# Fitting a nanobody to the strands of a DUF7718 protein

A tyrosine near the start of the target chain sits in a cluster of binder residues drawn from all three CDR loops and the framework. The target is a bacterial DUF7718 domain-containing protein, possibly just one domain of it, and the binder is a nanobody. Every structure and binding effect here is a model prediction, and experiments might disagree.

Target sequence: MEYKSYVHMLTPTDRKRYQHLREGKKISGFVVQYETKIGDKWYPVVRYDTAHGVAHKDVLNHRGLREKVMLGEMDYKEALNLADVDIRENWTSYRAQFLRRMGKSTTPP

Starting nanobody: QVQLQESGGGLVQPGGSLRLSCAASGSTFEDSALGWYRQPPGKQREWVATILYAGITKYADSVKGRFAISRDNAKNTVYLQMNDLKPEDTAVYYCNAVLNNVESWGQGTQVTVSS

Predicted structure:
């Protein structure tokens, strides 16, 4: 069993967290998460993970309430790639939605 | 880069319990993937357990149901609760932290399970 962890900064206030477990060629668990910093606190905005034995996606608000998004049945390698692409391409849209739900404008920090 | 120090090892009878601790110094503990490995006498180091962000845990088959990994980010500490210990669990136990292609290892703590 090998495990990896990365934190990749997208901007000084936006980052992607990436962790996975590998058993040979198989991915046996992962977390991929986009986070944004507001004030002195980092907030999870979108999370893909395998915490319940299947891959799933959550869209979160500032209080941690989760909107689950169905992925269908998908192997973990496929789901991990989907998560990476989705966050890379759409993190600014997720951030804007998150800020709107907080009741704040999308004013730069 | 974290520095890691294990503690809590010792001699214990079969069926006994121990709790290992691994204290981290440095600023990256919360972001790290954390785990425990062990090296039995005369054998290669083997994986025991891992804990990821959001509390995702995985265990080697040989310890599943008997060992539990946990973390306390406020104390920069990872734990391994070892129950129902067997002679086969005798090893030097190492904690490990991984972040951004950097692996950090503790110096190890000896666990001996013997009558």
């Amino acid at each position: 069993m090998e495990y990896k962890s990365y934190v990749h900064m997208l901007t000084p206030t936006d980052r992607k967290r990436y962790q996975h477990l590998r058993e040979g060629k198989k991915i046996s668990g992962f977390v991929v998460q986009y986070e944004t910093k507001i004030g002195d606190k980092w907030y999870p905005v979108v999370r893909y993970d395998t915490a319940h034995g299947v891959a799933h996606k959550d869209v979160l608000n500032h209080r941690g309430l989760r909107e689950k998004v169905m992925l269908g049945e998908m192997d973990y390698k496929e789901a991990l790639n989907l998560a990476d692409v989705d966050i890379r391409e759409n993190w600014t849209s997720y951030r804007a939605q998150f800020l709107r739900r907080m009741g704040k404008s999308t004013t730069p920090p | 880069q974290v520095q890691l120090q294990e503690s809590g090892g010792g001699l214990v009878q079969p069926g006994g319990s121990l709790r290992l601790s691994c204290a981290a110094s440095g600023s990256t503990f919360e972001d790290s993937a954390l785990g425990w490995y062990r090296q039995p006498p005369g054998k290669q180091r083997e994986w025991v357990a891992t804990i990821l962000y959001a509390g995702i845990t995985k265990y080697a088959d040989s310890v599943k149901g008997r060992f539990a990994i946990s973390r306390d980010n406020a104390k920069n500490t990872v734990y391994l609760q070892m129950n129902d210990l067997k002679p086969e669990d005798t090893a030097v136990y190492y904690c490990n932290a991984v972040l951004n292609n950097v692996e950090s290892w503790g110096q190890g703590t000896q666990v001996t399970v013997s009558s």

Numbering runs sequentially along each chain, not by an antibody scheme. The tyrosine is target Tyr3, on a strand that continues through Lys4, Ser5, Tyr6 and Val7. Another target strand presents Arg17, Gln19 and Leu21. Each round makes replacements in the running best nanobody, initially the starting design, and is compared with it.

## The CDR loops along the target's strands

Round 1. Binder Tyr53 in CDR2 rests against target Arg17 and makes a backbone hydrogen bond with Gln19. In CDR3, Val98 touches target Tyr3 and Leu99 touches Ser5. What do Y53W, V98M and L99E do together?

Result: A large predicted loss, with no reliable placement on the target. Added bulk or the new charge could be responsible, but the three replacements cannot be separated.

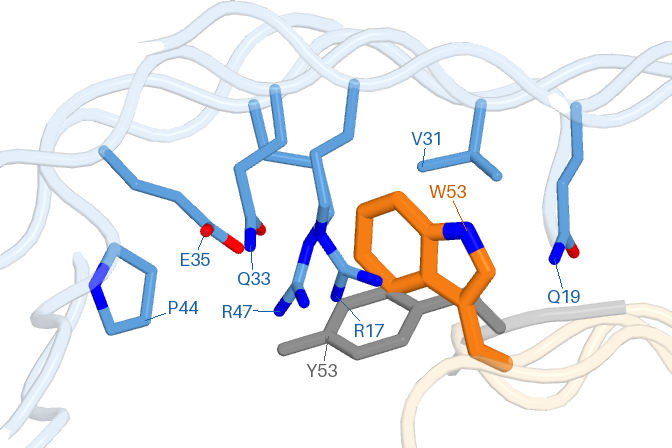
Y53W near target Arg17, Gln19 and Val31, with the old side chain gray, the new one orange and target residues blue. Each close-up shows one of several predicted models, with close polar atoms joined by dashes; only those that persist from model to model count as bonds in the text.

Round 2. Binder Gly35, at the end of CDR1, has a backbone hydrogen bond with target Tyr3. How does G35N fare?

Result: The predicted effect is strongly negative, and the binding mode becomes uncertain. Glycine's lack of a side chain probably leaves room for the tyrosine to reach the backbone.

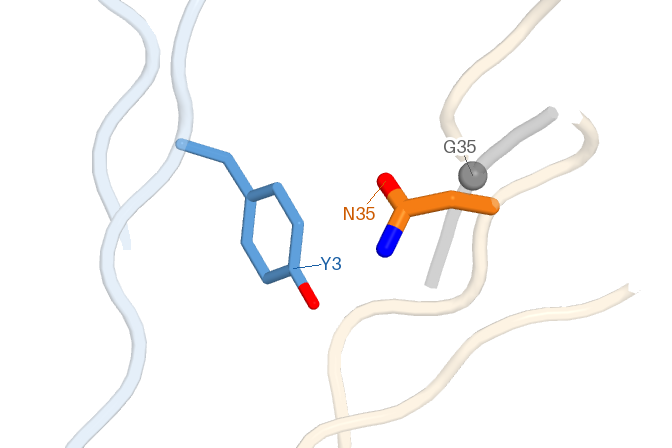
G35N beside target Tyr3.

Round 3. Binder Ala33 in CDR1 lies against target Tyr3, and binder Tyr53 meets Arg17 and Gln19. What follows from A33K with Y53D?

Result: A large predicted loss, leaving no trustworthy complex. A long, charged lysine may suit the space beside Tyr3 poorly, though the aspartate could also be at fault.

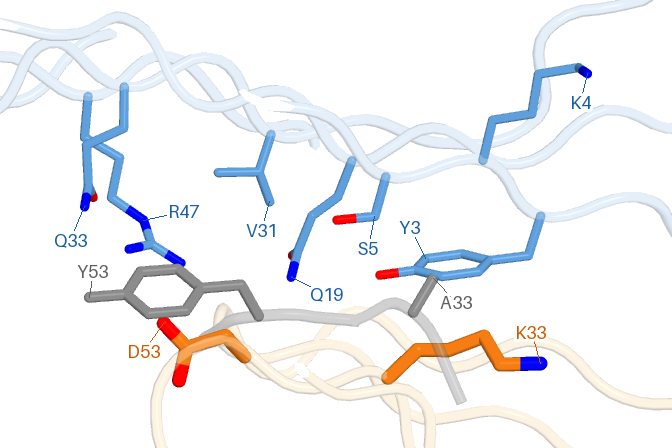
Y53D and A33K with target Tyr3, Gln19 and Arg47.

Round 4. Binder Ser32 in CDR1 grazes target Ser5 and Gln19. In CDR3, Asn100 pairs backbone to backbone with Ser5 and hydrogen-bonds to the Val7 backbone, while Asn101 touches and hydrogen-bonds to Tyr6. What about S32V, N100Y and N101L?

Result: Predicted binding falls sharply, and no dependable arrangement emerges. Losing both asparagine amides may loosen CDR3, but no single replacement is isolated.

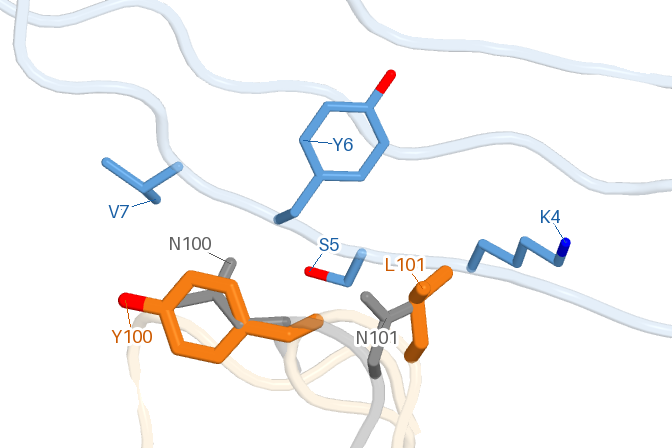
N100Y and N101L along target Lys4, Ser5, Tyr6 and Val7.

Round 5. Binder Ser32 has only marginal contact with target Ser5 and Gln19. What does S32A do alone?

Result: A predicted loss, with the nanobody's position left in doubt. Such faint contacts do not explain it.

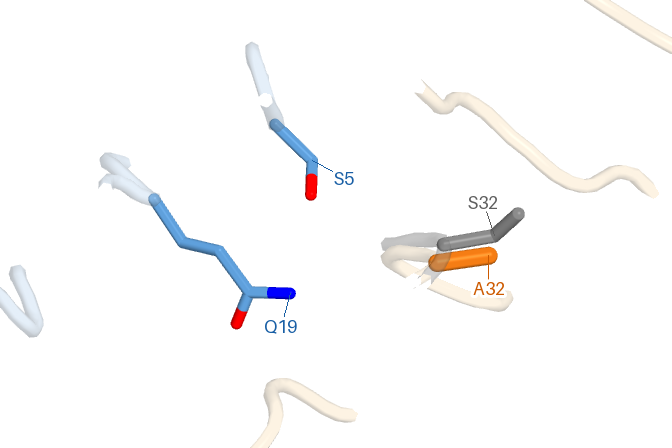
S32A near target Ser5 and Gln19.

Round 6. Binder Asn100 bonds to the target backbone at Ser5 and Val7. How does N100V compare?

Result: The predicted effect is strongly negative, and the complex is unresolved. Valine could still pair through its backbone, so the likely cost is the side-chain hydrogen bond to Val7.

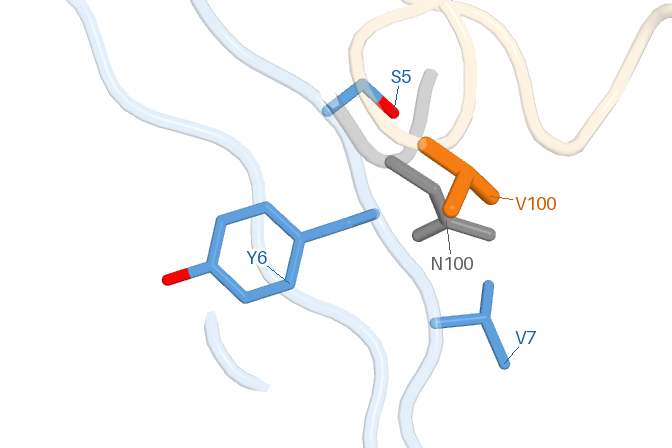
N100V beside target Ser5, Tyr6 and Val7.

## Around target Tyr3 and Arg17

Round 7. Binder Ser32 skims target Ser5 and Gln19, and binder Ala33 touches Tyr3. What happens with S32Y and A33G?

Result: Predicted binding is essentially unchanged, and the starting design remains the running best. Tyr32 stays as peripheral as the serine. Gly33 trades side-chain contact with Tyr3 for a backbone hydrogen bond, and binder Asn96 gains one with Tyr3 too, so the changes may cancel.

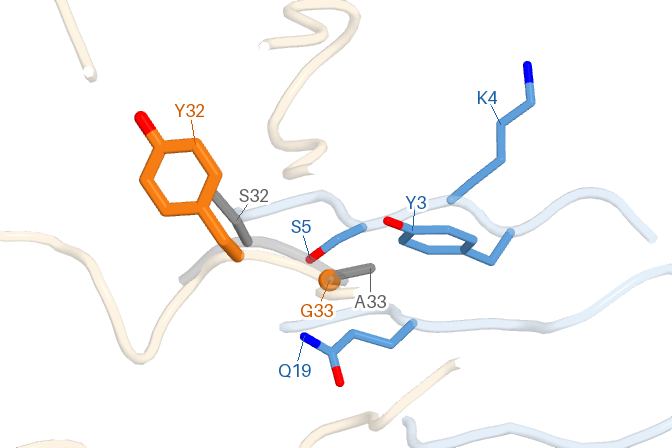
A33G and S32Y with target Tyr3, Ser5 and Gln19.

Round 8. Binder Thr50 in CDR2 sits against both target Tyr3 and Leu21. What is the effect of T50S?

Result: A predicted loss, without a clear bound position. Serine keeps the hydroxyl but lacks the methyl group, which probably helps fill the space by these two side chains.

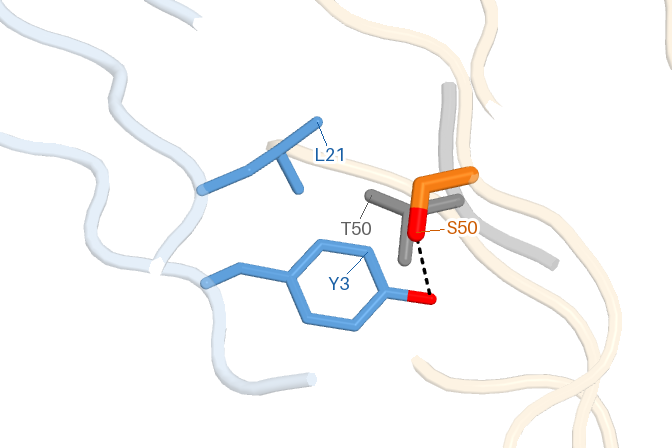
T50S with target Tyr3 and Leu21.

Round 9. Binder Asp31 in CDR1 forms a salt bridge with target Arg17, touches Val7 and makes backbone hydrogen bonds with Ser5 and Gln19. Binder Tyr53 also leans on Arg17. How do D31G and Y53R fare?

Result: The predicted loss is large, and the placement is unreliable. Removing a negative charge and adding a positive one near Arg17 may turn attraction into repulsion, though their shares are unknown.

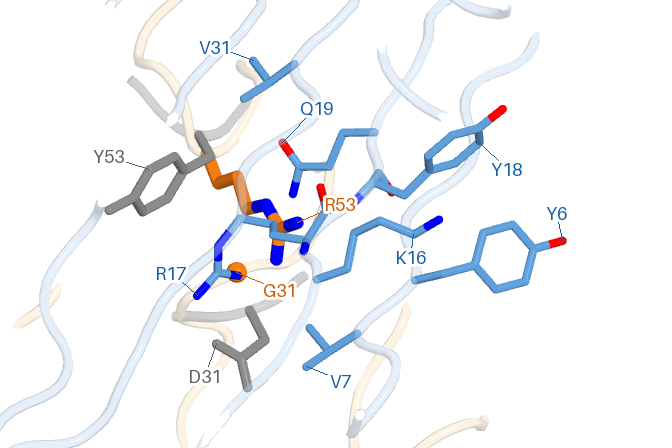
Y53R and D31G, laid onto the earlier design's pose, with target Val7, Arg17 and Gln19.

Round 10. Binder Asp31 pairs its charge with target Arg17 and lies against Val7. What does D31Y do alone?

Result: Another large predicted loss, with no convincing complex. Tyrosine cannot form the salt bridge, and its ring may crowd a spot that suits a short acid.

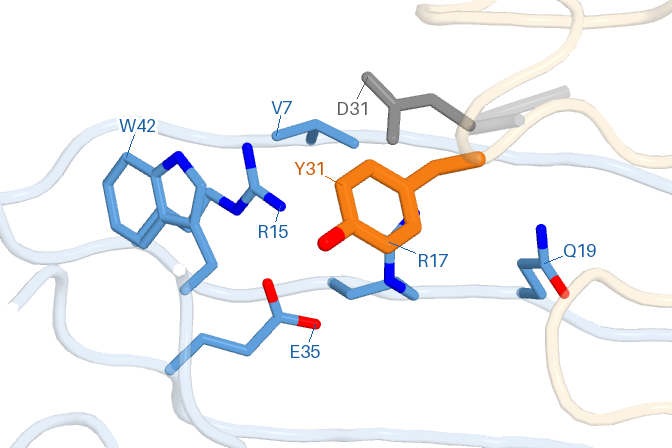
D31Y, laid onto the earlier design's pose, near target Val7, Arg15 and Arg17.

Round 11. Binder Tyr53 contacts target Arg17 and Gln19, and binder Val98 contacts Tyr3. What comes of Y53L with V98D?

Result: A predicted gain, and both replacements enter the running best. Leu53 keeps the backbone bond with Gln19 and nestles against target Arg17, Gln19 and Val31. Asp98 touches Lys4, forms a salt bridge with it and hydrogen-bonds to the Ser5 backbone.

Elsewhere, binder Glu30 gains a backbone bond with Arg17, Asp31 a salt bridge with Arg15, and framework Trp47 contact with Tyr3. Both the new charge pair and leucine's fit are plausible causes, and neither is tested alone.

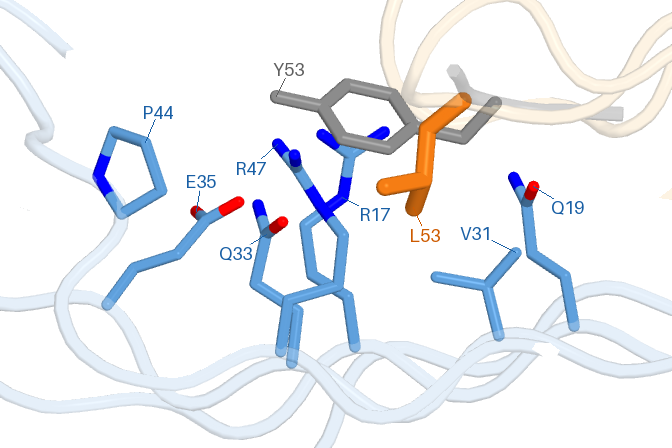
Y53L among target Arg17, Gln19 and Val31.

## The strand from target Tyr3 to Val7

Round 12. Binder Ser32 brushes target Ser5 and Gln19, Leu52 in CDR2 lies against Gln19 and Leu21, and Asp98 engages Lys4 and Ser5. What do S32F, L52V and D98Y do?

Result: The predicted effect is strongly negative, and the binding mode is unclear. Tyrosine gives up the salt bridge to Lys4 and valine has less reach than leucine, but any of the three could contribute.

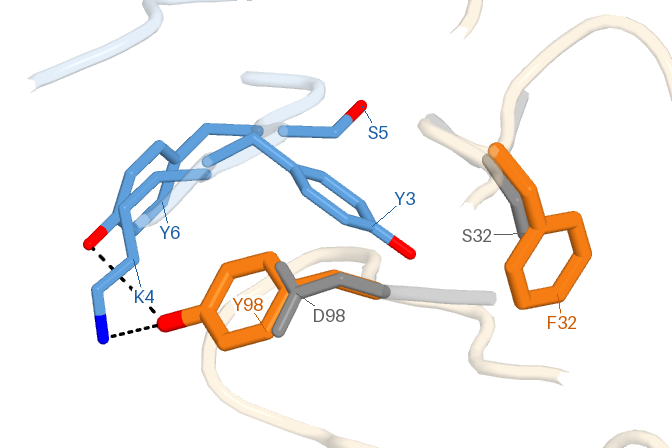
D98Y and S32F with target Tyr3, Lys4, Ser5 and Tyr6.

Round 13. Binder Gly35 meets target Tyr3 through a backbone hydrogen bond. How does the hydrophobic replacement G35I fare?

Result: A large predicted loss, with no settled position on the target. Polar asparagine and nonpolar isoleucine fare alike here, which suggests that the problem is space.

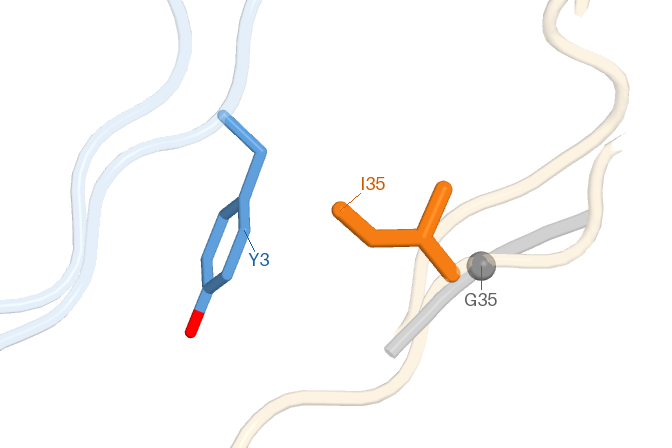
G35I beside target Tyr3.

Round 14. Binder Asn100 bonds to the backbone of target Ser5 and Val7. What happens with N100D, which has nearly the same shape but carries a charge?

Result: Predicted binding drops steeply, and the model cannot place the nanobody reliably. Aspartate, like valine, lacks the amide NH2, so donating a hydrogen bond to the Val7 backbone probably matters.

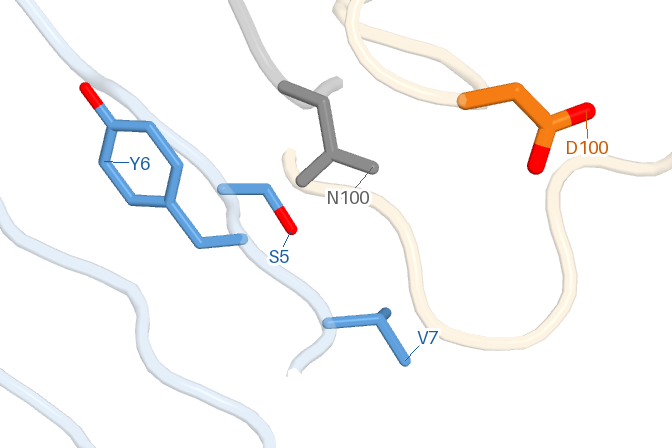
N100D, laid onto the earlier design's pose, along target Ser5, Tyr6 and Val7.

## Target Arg47 and the neighboring surface

Round 15. Binder Thr28 in CDR1 has no lasting target contact, Ala54 in CDR2 touches target Arg47, and Asn101 touches and hydrogen-bonds to Tyr6. What follows from T28V, A54Y and N101G?

Result: The predicted effect is positive, and all three replacements join the running best. Tyr54 lies against target Val31 and Arg47 and hydrogen-bonds to Gln33 and Arg47. Val28 still makes no steady contact, and Gly101 only grazes Ser5 and Tyr6.

The gain comes despite losing the bridge from binder Asp31 to Arg15, the bond from Gly35 to Tyr3 and the contact of Leu53 with target Val31. The tyrosine's reach is a likely contributor, though this round cannot isolate it.

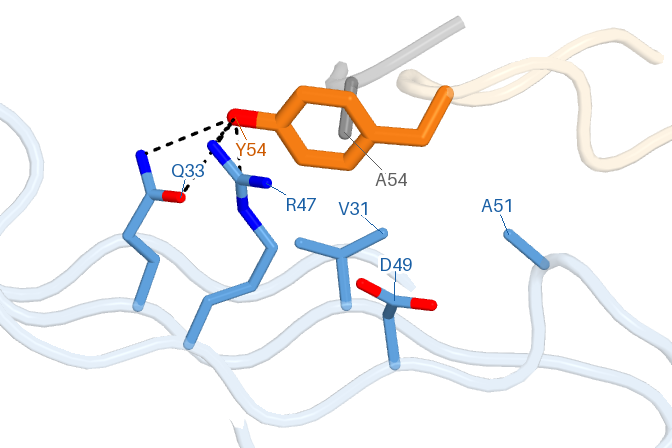
A54Y with target Val31, Gln33 and Arg47.

Round 16. Binder Glu30 in CDR1 makes only glancing contact with target Arg17 and Gln19. What does the shorter acid of E30D do?

Result: The predicted effect is neutral, and the running best keeps Glu30. Asp30 makes a backbone hydrogen bond with Arg17, and binder Tyr54 adds contact with target Gln33. Side-chain length probably matters little when the contact runs through backbone.

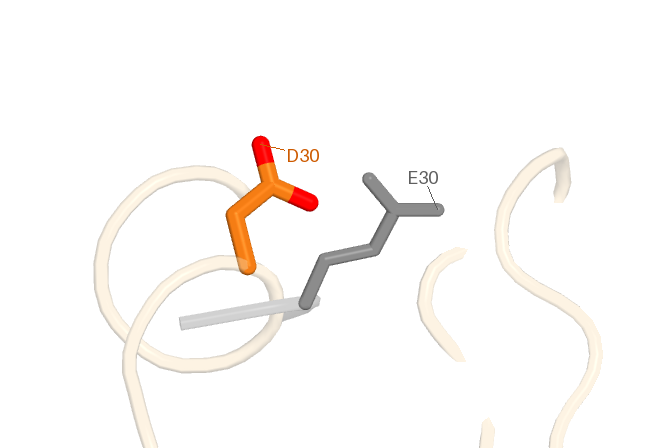
E30D, with no target residue close enough to be drawn.

## Target Tyr3 and the CDR2 loop

Round 17. Binder Thr50 rests against target Tyr3 and Leu21. How does the larger side chain of T50L fare?

Result: A large predicted loss. Leu50 keeps both contacts and also reaches target Met1, but binder Ser32 loses a backbone hydrogen bond with Gln19. The extra bulk may shift the fit. Since serine also brings a loss, threonine's size and shape seem well matched to the space.

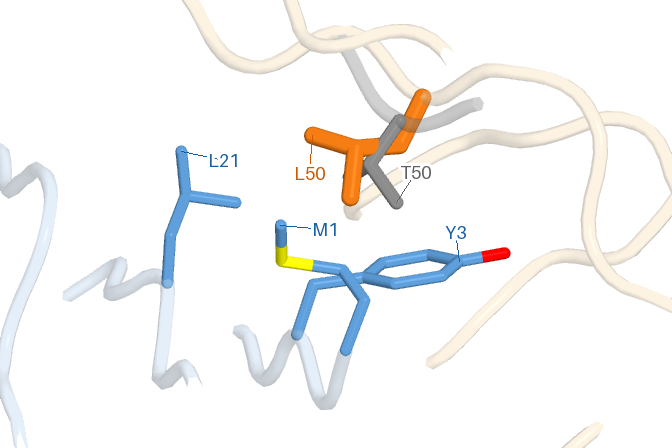
T50L with target Met1, Tyr3 and Leu21.

Round 18. Binder Asn96, at the base of CDR3, hydrogen-bonds to target Tyr3. What is the effect of N96V?

Result: A predicted gain, and Val96 is carried into the running best. It makes a backbone hydrogen bond with Tyr3, while binder Gly35 regains its own and Asp98 now touches Tyr3. A compact, strand-favoring valine may let the tyrosine settle against the binder backbone.

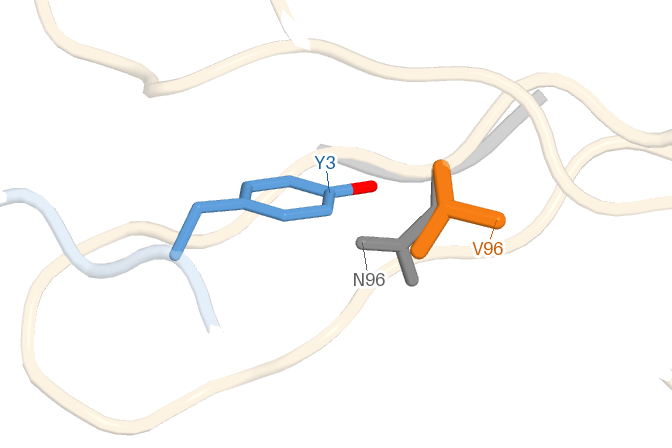
N96V beside target Tyr3.

Round 19. Binder Tyr54 touches target Val31 and Arg47 and hydrogen-bonds to Gln33 and Arg47. What does Y54A, a return to the starting residue, do?

Result: The predicted effect is negative, so Tyr54 stays. Ala54 touches target Arg47 and Asp49 but makes no hydrogen bonds. Binder Asp31 regains its bridge to Arg15, and Leu53 its contacts with target Arg17 and Val31, apparently without compensating. This single replacement supports a role for the tyrosine in round 15.

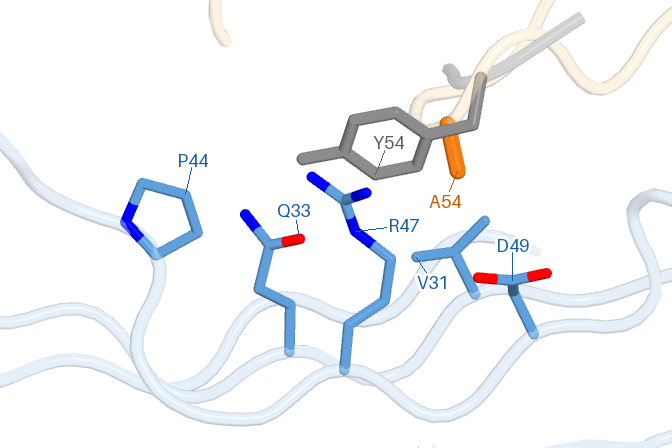
Y54A with target Val31, Gln33, Arg47 and Asp49.

## The whole interface

The best design overall comes from round 18 and carries T28V, Y53L, A54Y, N96V, V98D and N101G. It shows a large predicted gain over the start, with a confidently modelled interface.

Final nanobody: QVQLQESGGGLVQPGGSLRLSCAASGSVFEDSALGWYRQPPGKQREWVATILLYGITKYADSVKGRFAISRDNAKNTVYLQMNDLKPEDTAVYYCVADLNGVESWGQGTQVTVSS

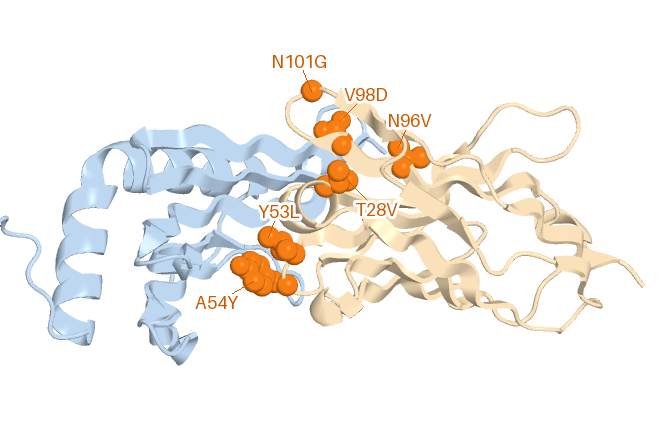
The final complex, with the target pale blue, the binder pale orange and side chains that differ from the start as orange spheres.

The predictions favor a snug pocket for target Tyr3. It is formed by binder Gly35, a small residue at 33, threonine at 50 and valine at 96, with framework Tyr37 and Trp47 alongside.

Along the target's first strand and at Arg17, they favor precise polar partners. Binder Asn100 offers an amide to the Val7 backbone, and Asp31 pairs with Arg17. Asp98 pairs with Lys4, although its benefit is seen only together with Leu53.

In CDR2, the favored design lays leucines at 52 and 53 against target Gln19, with Leu52 also reaching Leu21. A tyrosine at 54 supplies both a ring and a hydroxyl to the patch formed by target Val31, Gln33 and Arg47. Binder position 30 accepts either acid.

The predictions argue against adding a side chain at binder position 35, shrinking or enlarging Thr50, removing the amide of Asn100, exchanging Asp31 for an aromatic ring, and trimming Ser32 or Tyr54 to alanine.